Substitutions in a nanobody directed at a DUF4158 domain-containing protein

The target is a DUF4158 domain-containing protein from Ktedonobacterales, and the sequence used may cover only one domain. The binding site comprises a helix near the N-terminus, the loop that follows it, and a later helix. The binder is a 116-residue nanobody.

Target sequence: MKCQWEHEELIEHWILSAWDQAQVGNKTGATRLGFAVLLKFFQRKGRFPFFKNEIPGGIISFVATQVGVEPSEYLQYDWQGRTIEYHRALIRKALGFKESSQEDAAHATVAHDRSASARTSR

Starting nanobody: EVKLVESGGGLVQPGGSLRLSCAASGSISNFVLIGWYRQTPGKQRDLVADIFSNGNTKYGDSVKGRFTISRDNTKNTVYLQMNSLKPEDTAVYYCYGVANSLRRYWGQGTQVTVSS

In silico complex, binder last:
């Protein structure tokens, strides 16, 4: 049974705004649900999930209801294909996330400590 | 400013039915989500039902199949039809909403008591 604070998390962070719905566009099925989940996760955490099961089923179901897709379609979203890489790129662009800002931070990090982090933190 | 006002609570026998209303003082088309939760003294709050702007719904496990949430945009009202009521459904029922701005609104609550 979901407790009230789990419902608070869903309401606070996992509702698709009109802008979010526009980004989802005319995608269908697994692609629609997968994209919507990636978009909201990135907005919530500032990164993409490292693996498919990082996202609890309650969140998947909540997002699925909003985009009109069965939650089970999430299982069909290919976590290692070209589609997910394209979706990640679209989301970064739509949210104004610039690679130069990350590169600038990485170059600044070279002045501090880059030996282990640069090789292992990708 | 939008306000949400619940009504329709009361005393009902087990197996009975009751319809709650949540009236918005503004347009409910300005909400991405309107729903109900309930609070029983000494217990955690339960999600009862959500209705989204696209018309899709989501129910808590304990009420699925017995309760139906619906909306009437012309009356700026969301309804909760509660059928096959059980003593375990006794609680204060709160309407809540999330506007397009993502601002949240809460009603005052209405008491539902299921008792023989």
């Amino acid at each position: 049974m979901k407790c009230q604070w789990e419902h608070e998390e869903l309401i606070e962070h996992w509702i698709l705004s009109a802008w979010d719905q526009a980004q989802v566009g005319n995608k269908t099925g697994a692609t629609r649900l997968g994209f919507a989940v990636l978009l909201k996760f990135f907005q919530r955490k500032g990164r993409f999930p490292f693996f498919k099961n990082e996202i609890p089923g309650g969140i998947i179901s909540f997002v699925a209801t909003q985009v009109g897709v069965e939650p089970s379609e999430y299982l069909q979203y290919d976590w290692q294909g070209r589609t997910i890489e394209y979706h990640r790129a679209l989301i970064r662009k739509a949210l104004g996330f610039k690679e130069s800002s990350q590169e600038d931070a990485a170059h600044a990090t070279v002045a501090h400590d880059r030996s282990a982090s640069a090789r292992t933190s990708r | 400013e939008v306000k949400l006002v619940e009504s329709g609570g009361g005393l009902v026998q087990p197996g009975g039915s009751l319809r709650l209303s949540c009236a918005a003082s503004g347009s409910i088309s300005n909400f991405v989500l309107i729903g109900w939760y309930r609070q029983t003294p000494g217990k955690q709050r339960d999600l009862v039902a959500d209705i989204f702007s696209n018309g899709n719904t989501k129910y808590g496990d304990s009420v699925k199949g017995r309760f139906t949430i619906s909306r009437d945009n012309t009356k700026n009202t969301v309804y909760l039809q509660m059928n096959s009521l059980k003593p375990e459904d006794t609680a204060v029922y709160y309407c809540y909403g999330v506007a397009n701005s993502l601002r949240r609104y809460w009603g005052q609550g209405t008491q539902v008591t299921v008792s023989s």

All structures and all effects on binding are computed, and none is measured. Residues are numbered sequentially along each chain, not by an antibody scheme. Each variant is made from and compared with the template, the best design up to that point. Substitutions are always in the binder.

1. Versus the starting design, the V32S variant is predicted to be a far stronger binder. In CDR1, valine rests against target I15, whereas serine hydrogen-bonds to the backbone of target L16. Binder N100 also gains a main-chain hydrogen bond with target A18, while binder R104 loses its packing against target I11. A small hydroxyl side chain probably suits the accessible backbone of this loop. V32S enters the template.

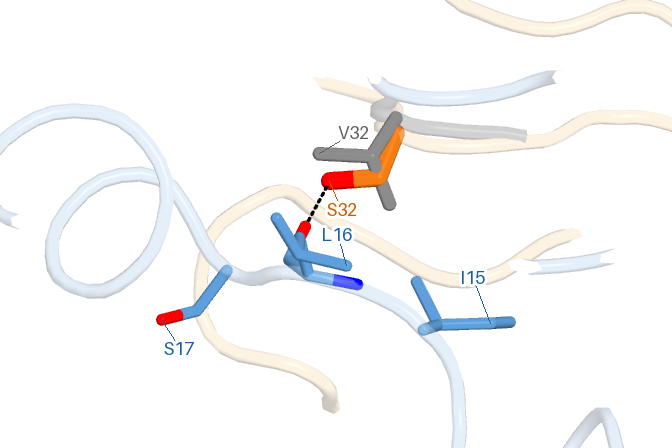
V32S near target I15, L16 and S17, with the old binder overlaid on the new pose (old side chain gray, new side chain orange, target residues blue). The close-ups each come from a single predicted structure, whose polar contacts are dashed; only those that persist from model to model count as bonds in the text.

2. As for R104L, the modelled binder ends up binding much worse. The CDR3 arginine forms a salt bridge with target E12, while leucine only grazes target I11 and E12. Being shorter and uncharged, it probably cannot replace that interaction. The template is unchanged.

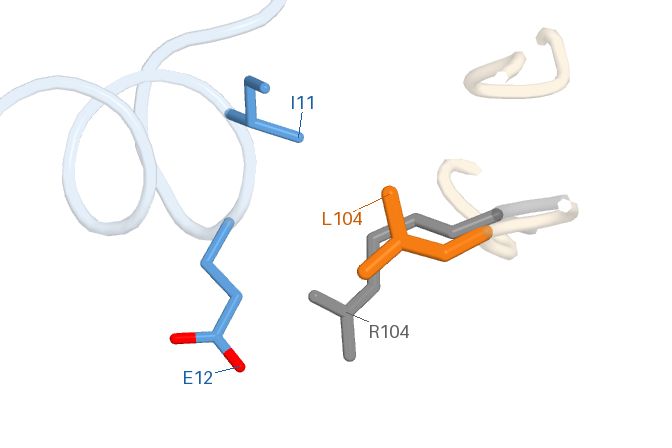
R104L beside target I11 and E12.

3. Here S32M/L33Y/V98W sharply lowers predicted binding. In the template, S32 bonds to the target L16 backbone, and L33 (CDR1) and V98 (CDR3) flank target I15. The variant has no reliable pose. Three larger side chains may crowd this patch, but their effects cannot be separated, and none is kept.

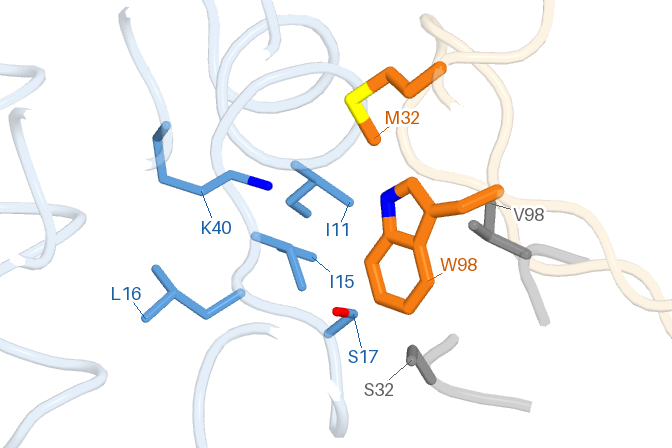
V98W and S32M with target I11, I15, L16, S17 and K40.

4. N100T is predicted to be roughly neutral for binding. At this CDR3 position, asparagine and threonine each lie against target A18 and form a main-chain hydrogen bond with it. That bond needs no particular side chain, which may explain the tolerance. The template keeps N100.

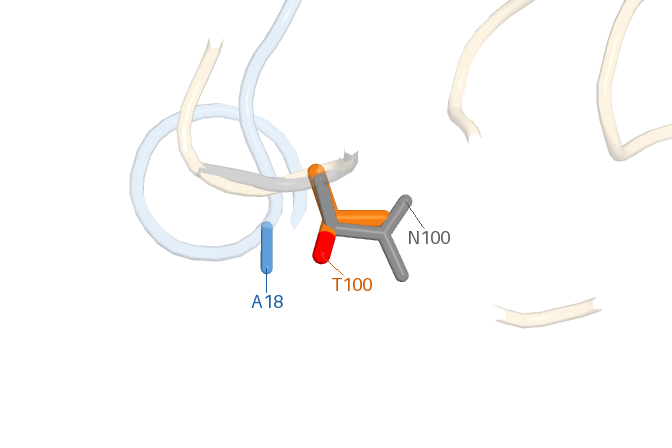
N100T next to target A18.

5. As a result of S32Y, predicted affinity toward the target falls. Tyrosine gives up the bond to the target L16 backbone, instead touching target I15 and Q66 and hydrogen-bonding to target Q21 and Q66. Binder Y37 gains contacts with target Q4 and H7, but the L33–I15, K58–F62 and N100–A18 contacts (binder residue first) are disrupted. The bulky ring appears to disturb more than it adds, and S32 stays.

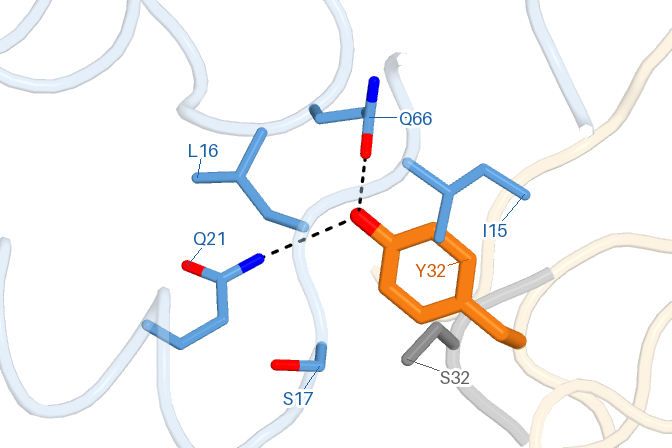
S32Y with target I15, L16, S17, Q21 and Q66.

6. When introduced into this binder, L33F severely impairs predicted binding. Leucine sits against target I15, but with phenylalanine the binder cannot be placed with confidence. Both are hydrophobic, so the size or rigidity of the ring is the likely problem. L33 is retained.

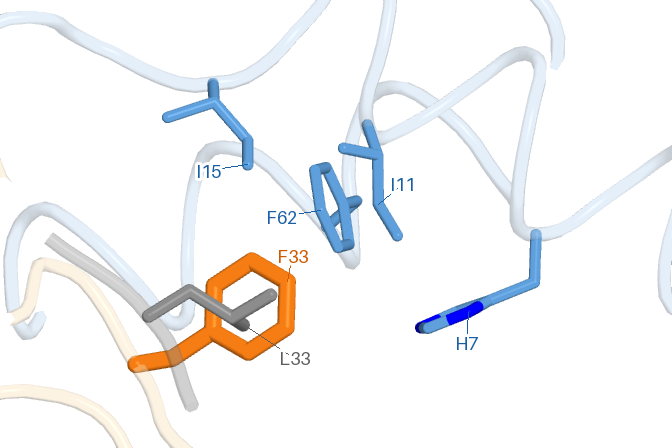
L33F with target H7, I11, I15 and F62.

7. Versus the template, the F52Y/Y96W/R104A variant is probably a much weaker binder. The substitutions alter F52 (CDR2), which lies across target F62, T65 and Q66, and Y96 (CDR3), which contacts target H7 and I11. They also remove the R104 salt bridge to target E12. No dependable pose results. Losing arginine could suffice, given variant 2, but it is not isolated here. The set is discarded.

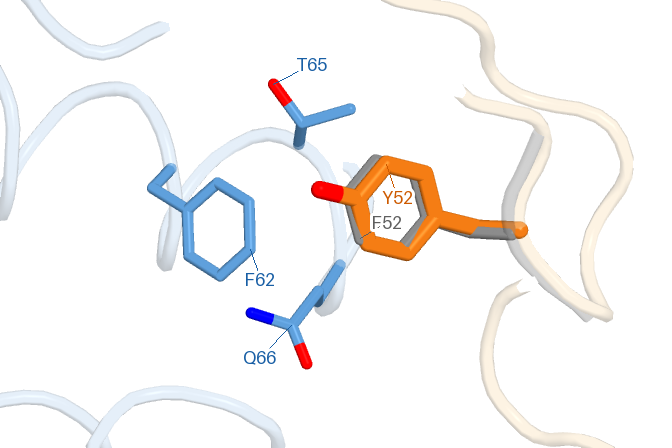
F52Y near target F62, T65 and Q66, with the variant overlaid on the template pose.

8. With F52Y/K58A/Y96M, the binder is expected to bind far worse. Y52 still meets target F62, T65 and Q66. Alanine loses the hydrogen bond from K58 (CDR2) to target S61 and its packing against target F62 and T65, and methionine loses the Y96 contacts with target H7 and I11. Binder Y37 and R104 gain contacts with target H7 and I11, respectively, evidently without compensating. No single cause can be assigned, and the template stands.

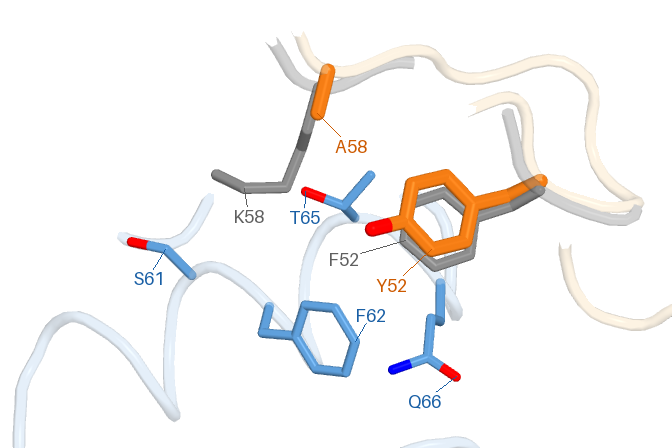
F52Y and K58A with target S61, F62, T65 and Q66.

9. Here K58R greatly lowers computed binding. Arginine remains against target F62 and T65 but lacks the hydrogen bond to target S61, and the pose shifts. Binder S32, L33 and L47 lose their contacts with target L16, I15 and H7, respectively, while binder Y37 gains target H7 and V98 gains target I11. The charge is conserved, so the larger guanidinium group may be what displaces the binder. K58R is not adopted.

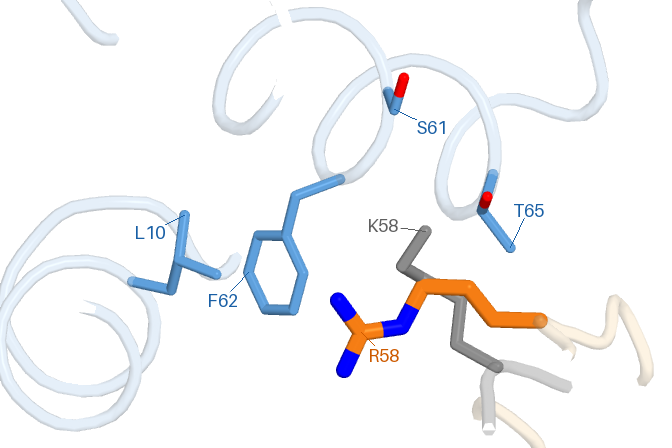
K58R with target L10, S61, F62 and T65.

10. Y96F is essentially neutral for modelled binding. Phenylalanine keeps the contact with target I11 but loses the hydrogen bond and packing with target H7. Binder Y37 takes up both roles at that histidine, which may offset the missing hydroxyl. Y96 remains in the template.

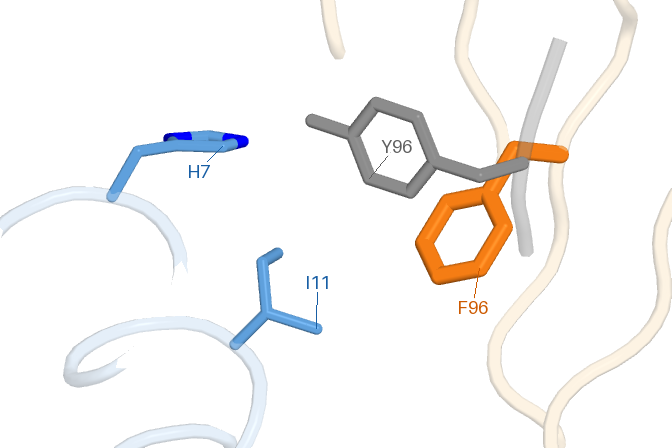
Y96F beside target H7 and I11.

11. As a result of D50R/V98I/N100G, much of the predicted affinity is lost. In the template, D50 (CDR2) only brushes target H7 and F62, V98 meets target I15, and N100 bonds to target A18. The variant has no well-defined pose, so contacts cannot identify the responsible substitution. None is carried forward.

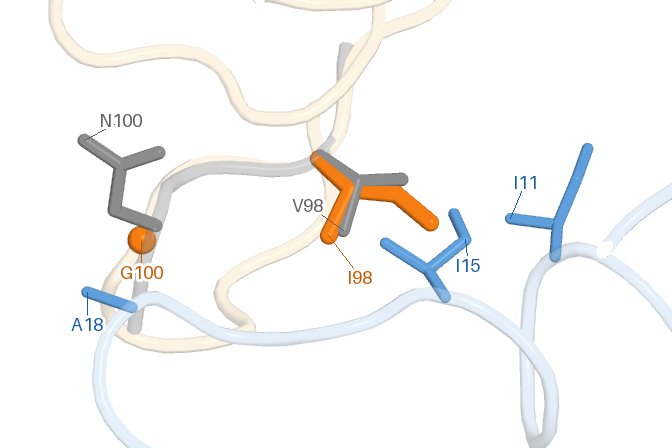
N100G and V98I near target I11, I15 and A18, with the variant overlaid on the template pose.

12. In this binder, L33N/F52L/L102V strongly impairs modelled binding. L33 and L102 (CDR3) normally adjoin target I15, L102 also touches target S17, and F52 covers target F62, T65 and Q66. Each replacement reduces nonpolar surface, a plausible collective cause, although the pose is too uncertain to confirm it. The template is unchanged.

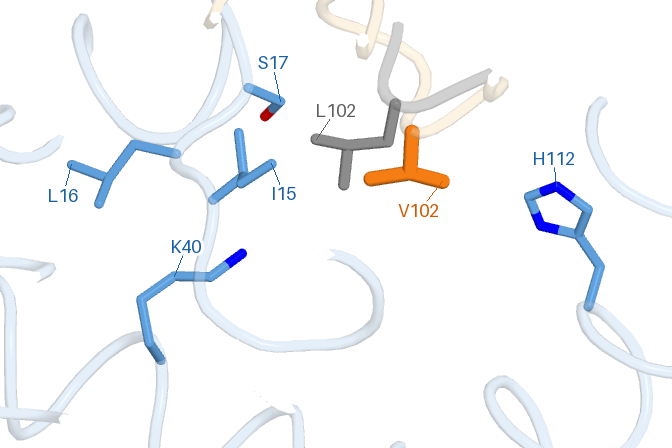
L102V near target I15, L16, S17, K40 and H112, with the variant overlaid on the template pose.

13. Versus the template, the D50E variant is probably the weaker binder. The longer glutamate reaches target H7 with a hydrogen bond, and binder Y37 and R104 gain contacts with target H7 and I11, respectively. However, binder K58 loses its bond to target S61 and its contact with target F62. Extending a carboxylate toward a largely nonpolar surface may also be costly. D50E is dropped.

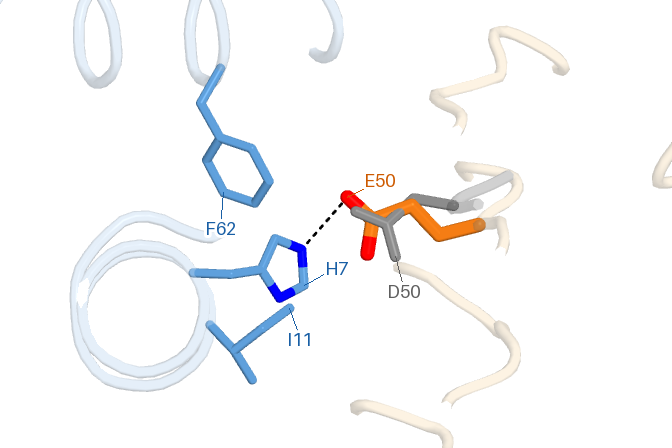
D50E with target H7, I11 and F62.

14. As for R104S, the binder ends up binding far worse in the prediction. Serine cannot form the salt bridge with target E12, and no trustworthy pose is obtained. With variant 2, this suggests that neither a nonpolar nor a short polar side chain can stand in for arginine. R104 stays.

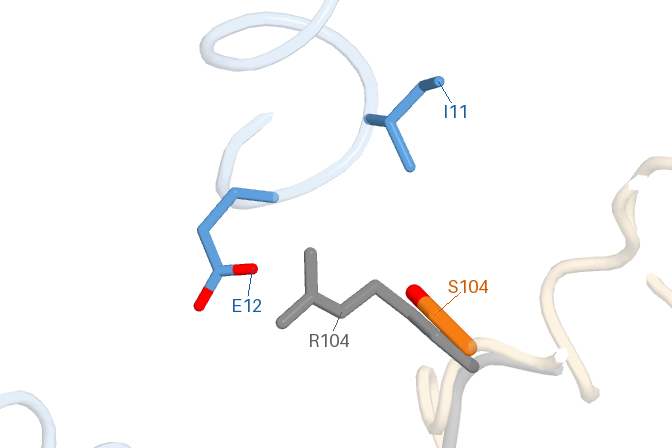
R104S near target I11 and E12, with the variant overlaid on the template pose.

15. Here I34M/D50W/A99S raises predicted binding. Where aspartate scarcely reaches the target, tryptophan fits against target H7, L10, I11 and F62, spanning both helices. Binder K58 loses its contact with target F62. Positions 34 (CDR1) and 99 (CDR3) make no stable target contact before or after. The indole suits this mostly nonpolar patch, but no variant isolates its contribution. All three substitutions enter the template.

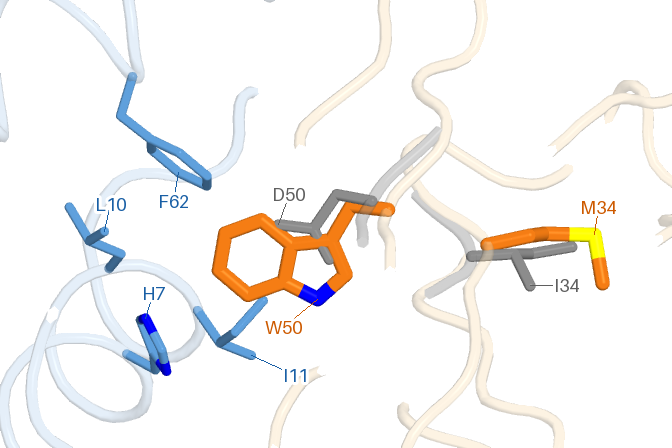
D50W and I34M with target H7, L10, I11 and F62.

16. Y96N is about neutral for predicted binding. In the new template, Y96 contacts only target I11, and asparagine makes no lasting target contact. The ring therefore seems dispensable here, perhaps because binder W50 also covers target I11. The template keeps Y96.

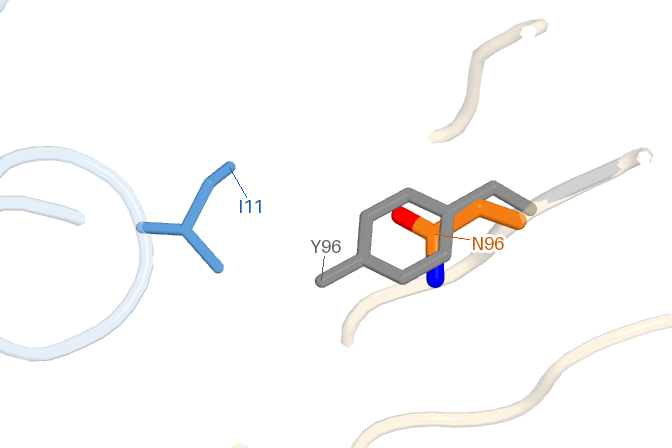
Y96N near target I11.

17. As a result of K58I, predicted affinity toward the target is gained. Lysine hydrogen-bonds to target S61 and touches target T65, whereas isoleucine nestles against target M1, F62 and T65. Binder R104 also gains a hydrogen bond to the target I11 backbone. With W50 present, a compact nonpolar side chain appears to be worth more than the bond to target S61. K58I joins the template.

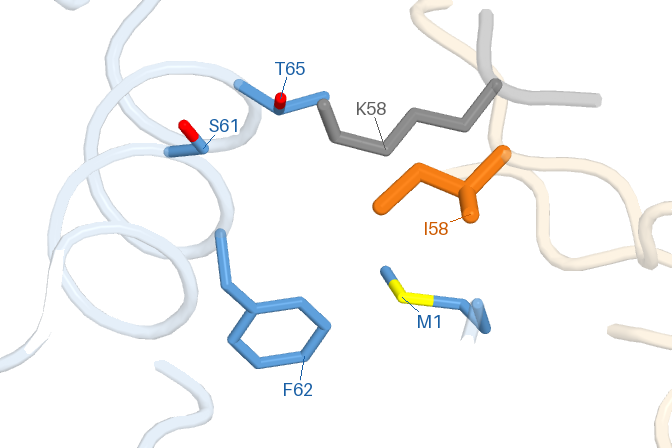
K58I with target M1, S61, F62 and T65.

18. When introduced alone, F52Y greatly impairs predicted binding. Tyrosine retains target T65 and Q66 but loses the contact with target F62. That contact survives in variant 8, which also fares poorly, so it may not be the whole explanation. The added hydroxyl may simply be hard to accommodate here. F52 is retained.

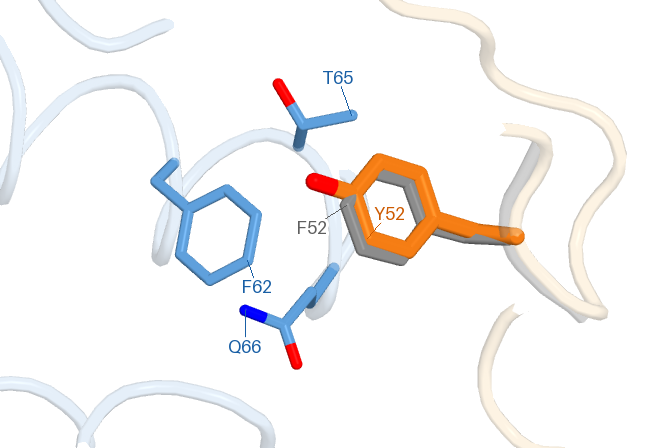
F52Y with target F62, T65 and Q66.

19. Versus the template, the F52W/I58L/N100R variant is probably a far weaker binder. It reshapes both F52 and I58, which share target F62 and T65, and puts a long charged side chain at the contact with target A18. No credible pose emerges. The larger ring at position 52 is a candidate cause but is not tested alone. The variant is set aside.

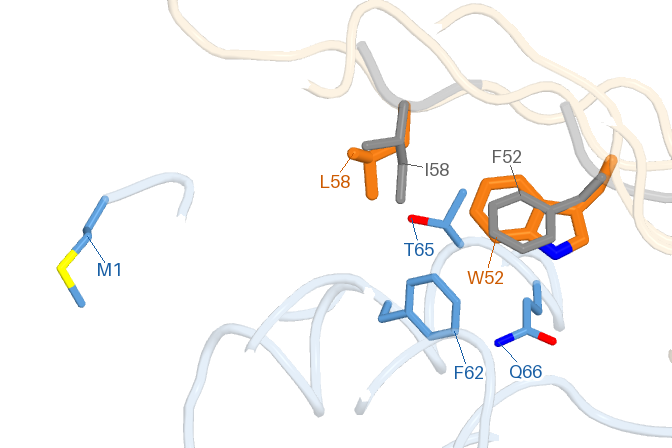
F52W and I58L with target M1, F62, T65 and Q66.

The best design overall is variant 17, which carries V32S/I34M/D50W/K58I/A99S. It has a confidently modelled interface and is predicted to bind far better than the starting nanobody.

Final sequence: EVKLVESGGGLVQPGGSLRLSCAASGSISNFSLMGWYRQTPGKQRDLVAWIFSNGNTIYGDSVKGRFTISRDNTKNTVYLQMNSLKPEDTAVYYCYGVSNSLRRYWGQGTQVTVSS

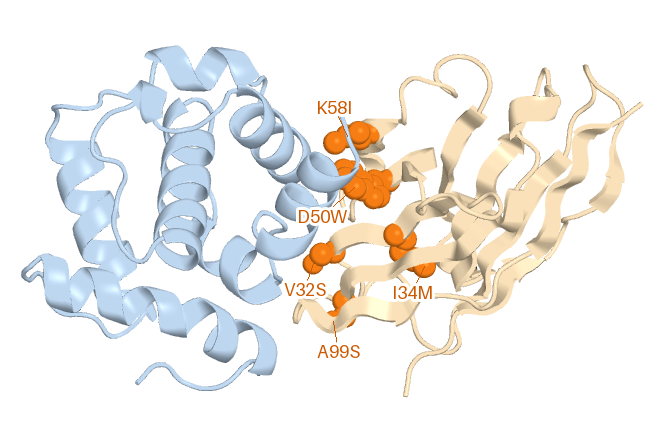
The final complex, with the target pale blue, the binder pale orange and side chains that differ from the start as orange spheres.

Against this target, the predictions favor nonpolar side chains across the two helices, flanked by hydrogen bonds to the target backbone. In CDR2, they favor phenylalanine at position 52 against target F62, T65 and Q66, and isoleucine at 58 against target M1, F62 and T65. Tryptophan at 50 covers target H7, I11 and F62, though its benefit is seen only together with I34M and A99S. Binder N54 and N56 bond to the target backbone around T65, and framework Q44 and L47 meet target Q4 and H7, respectively, but these positions are untested.

At the target loop, the predictions favor a small serine at position 32 to bond with the L16 backbone, and aliphatic L33, V98 and L102 around target I15, although only L33 is varied alone. They also favor arginine at 104, which forms a salt bridge with target E12 in earlier templates and bonds to the backbone of target I11 and E12 in the final design. Position 96 tolerates phenylalanine or asparagine, and position 100 tolerates threonine. The changes to avoid, according to the predictions, are aromatic bulk at 32 or 33, glutamate at 50, tyrosine at 52, arginine at 58, and loss of the arginine at 104.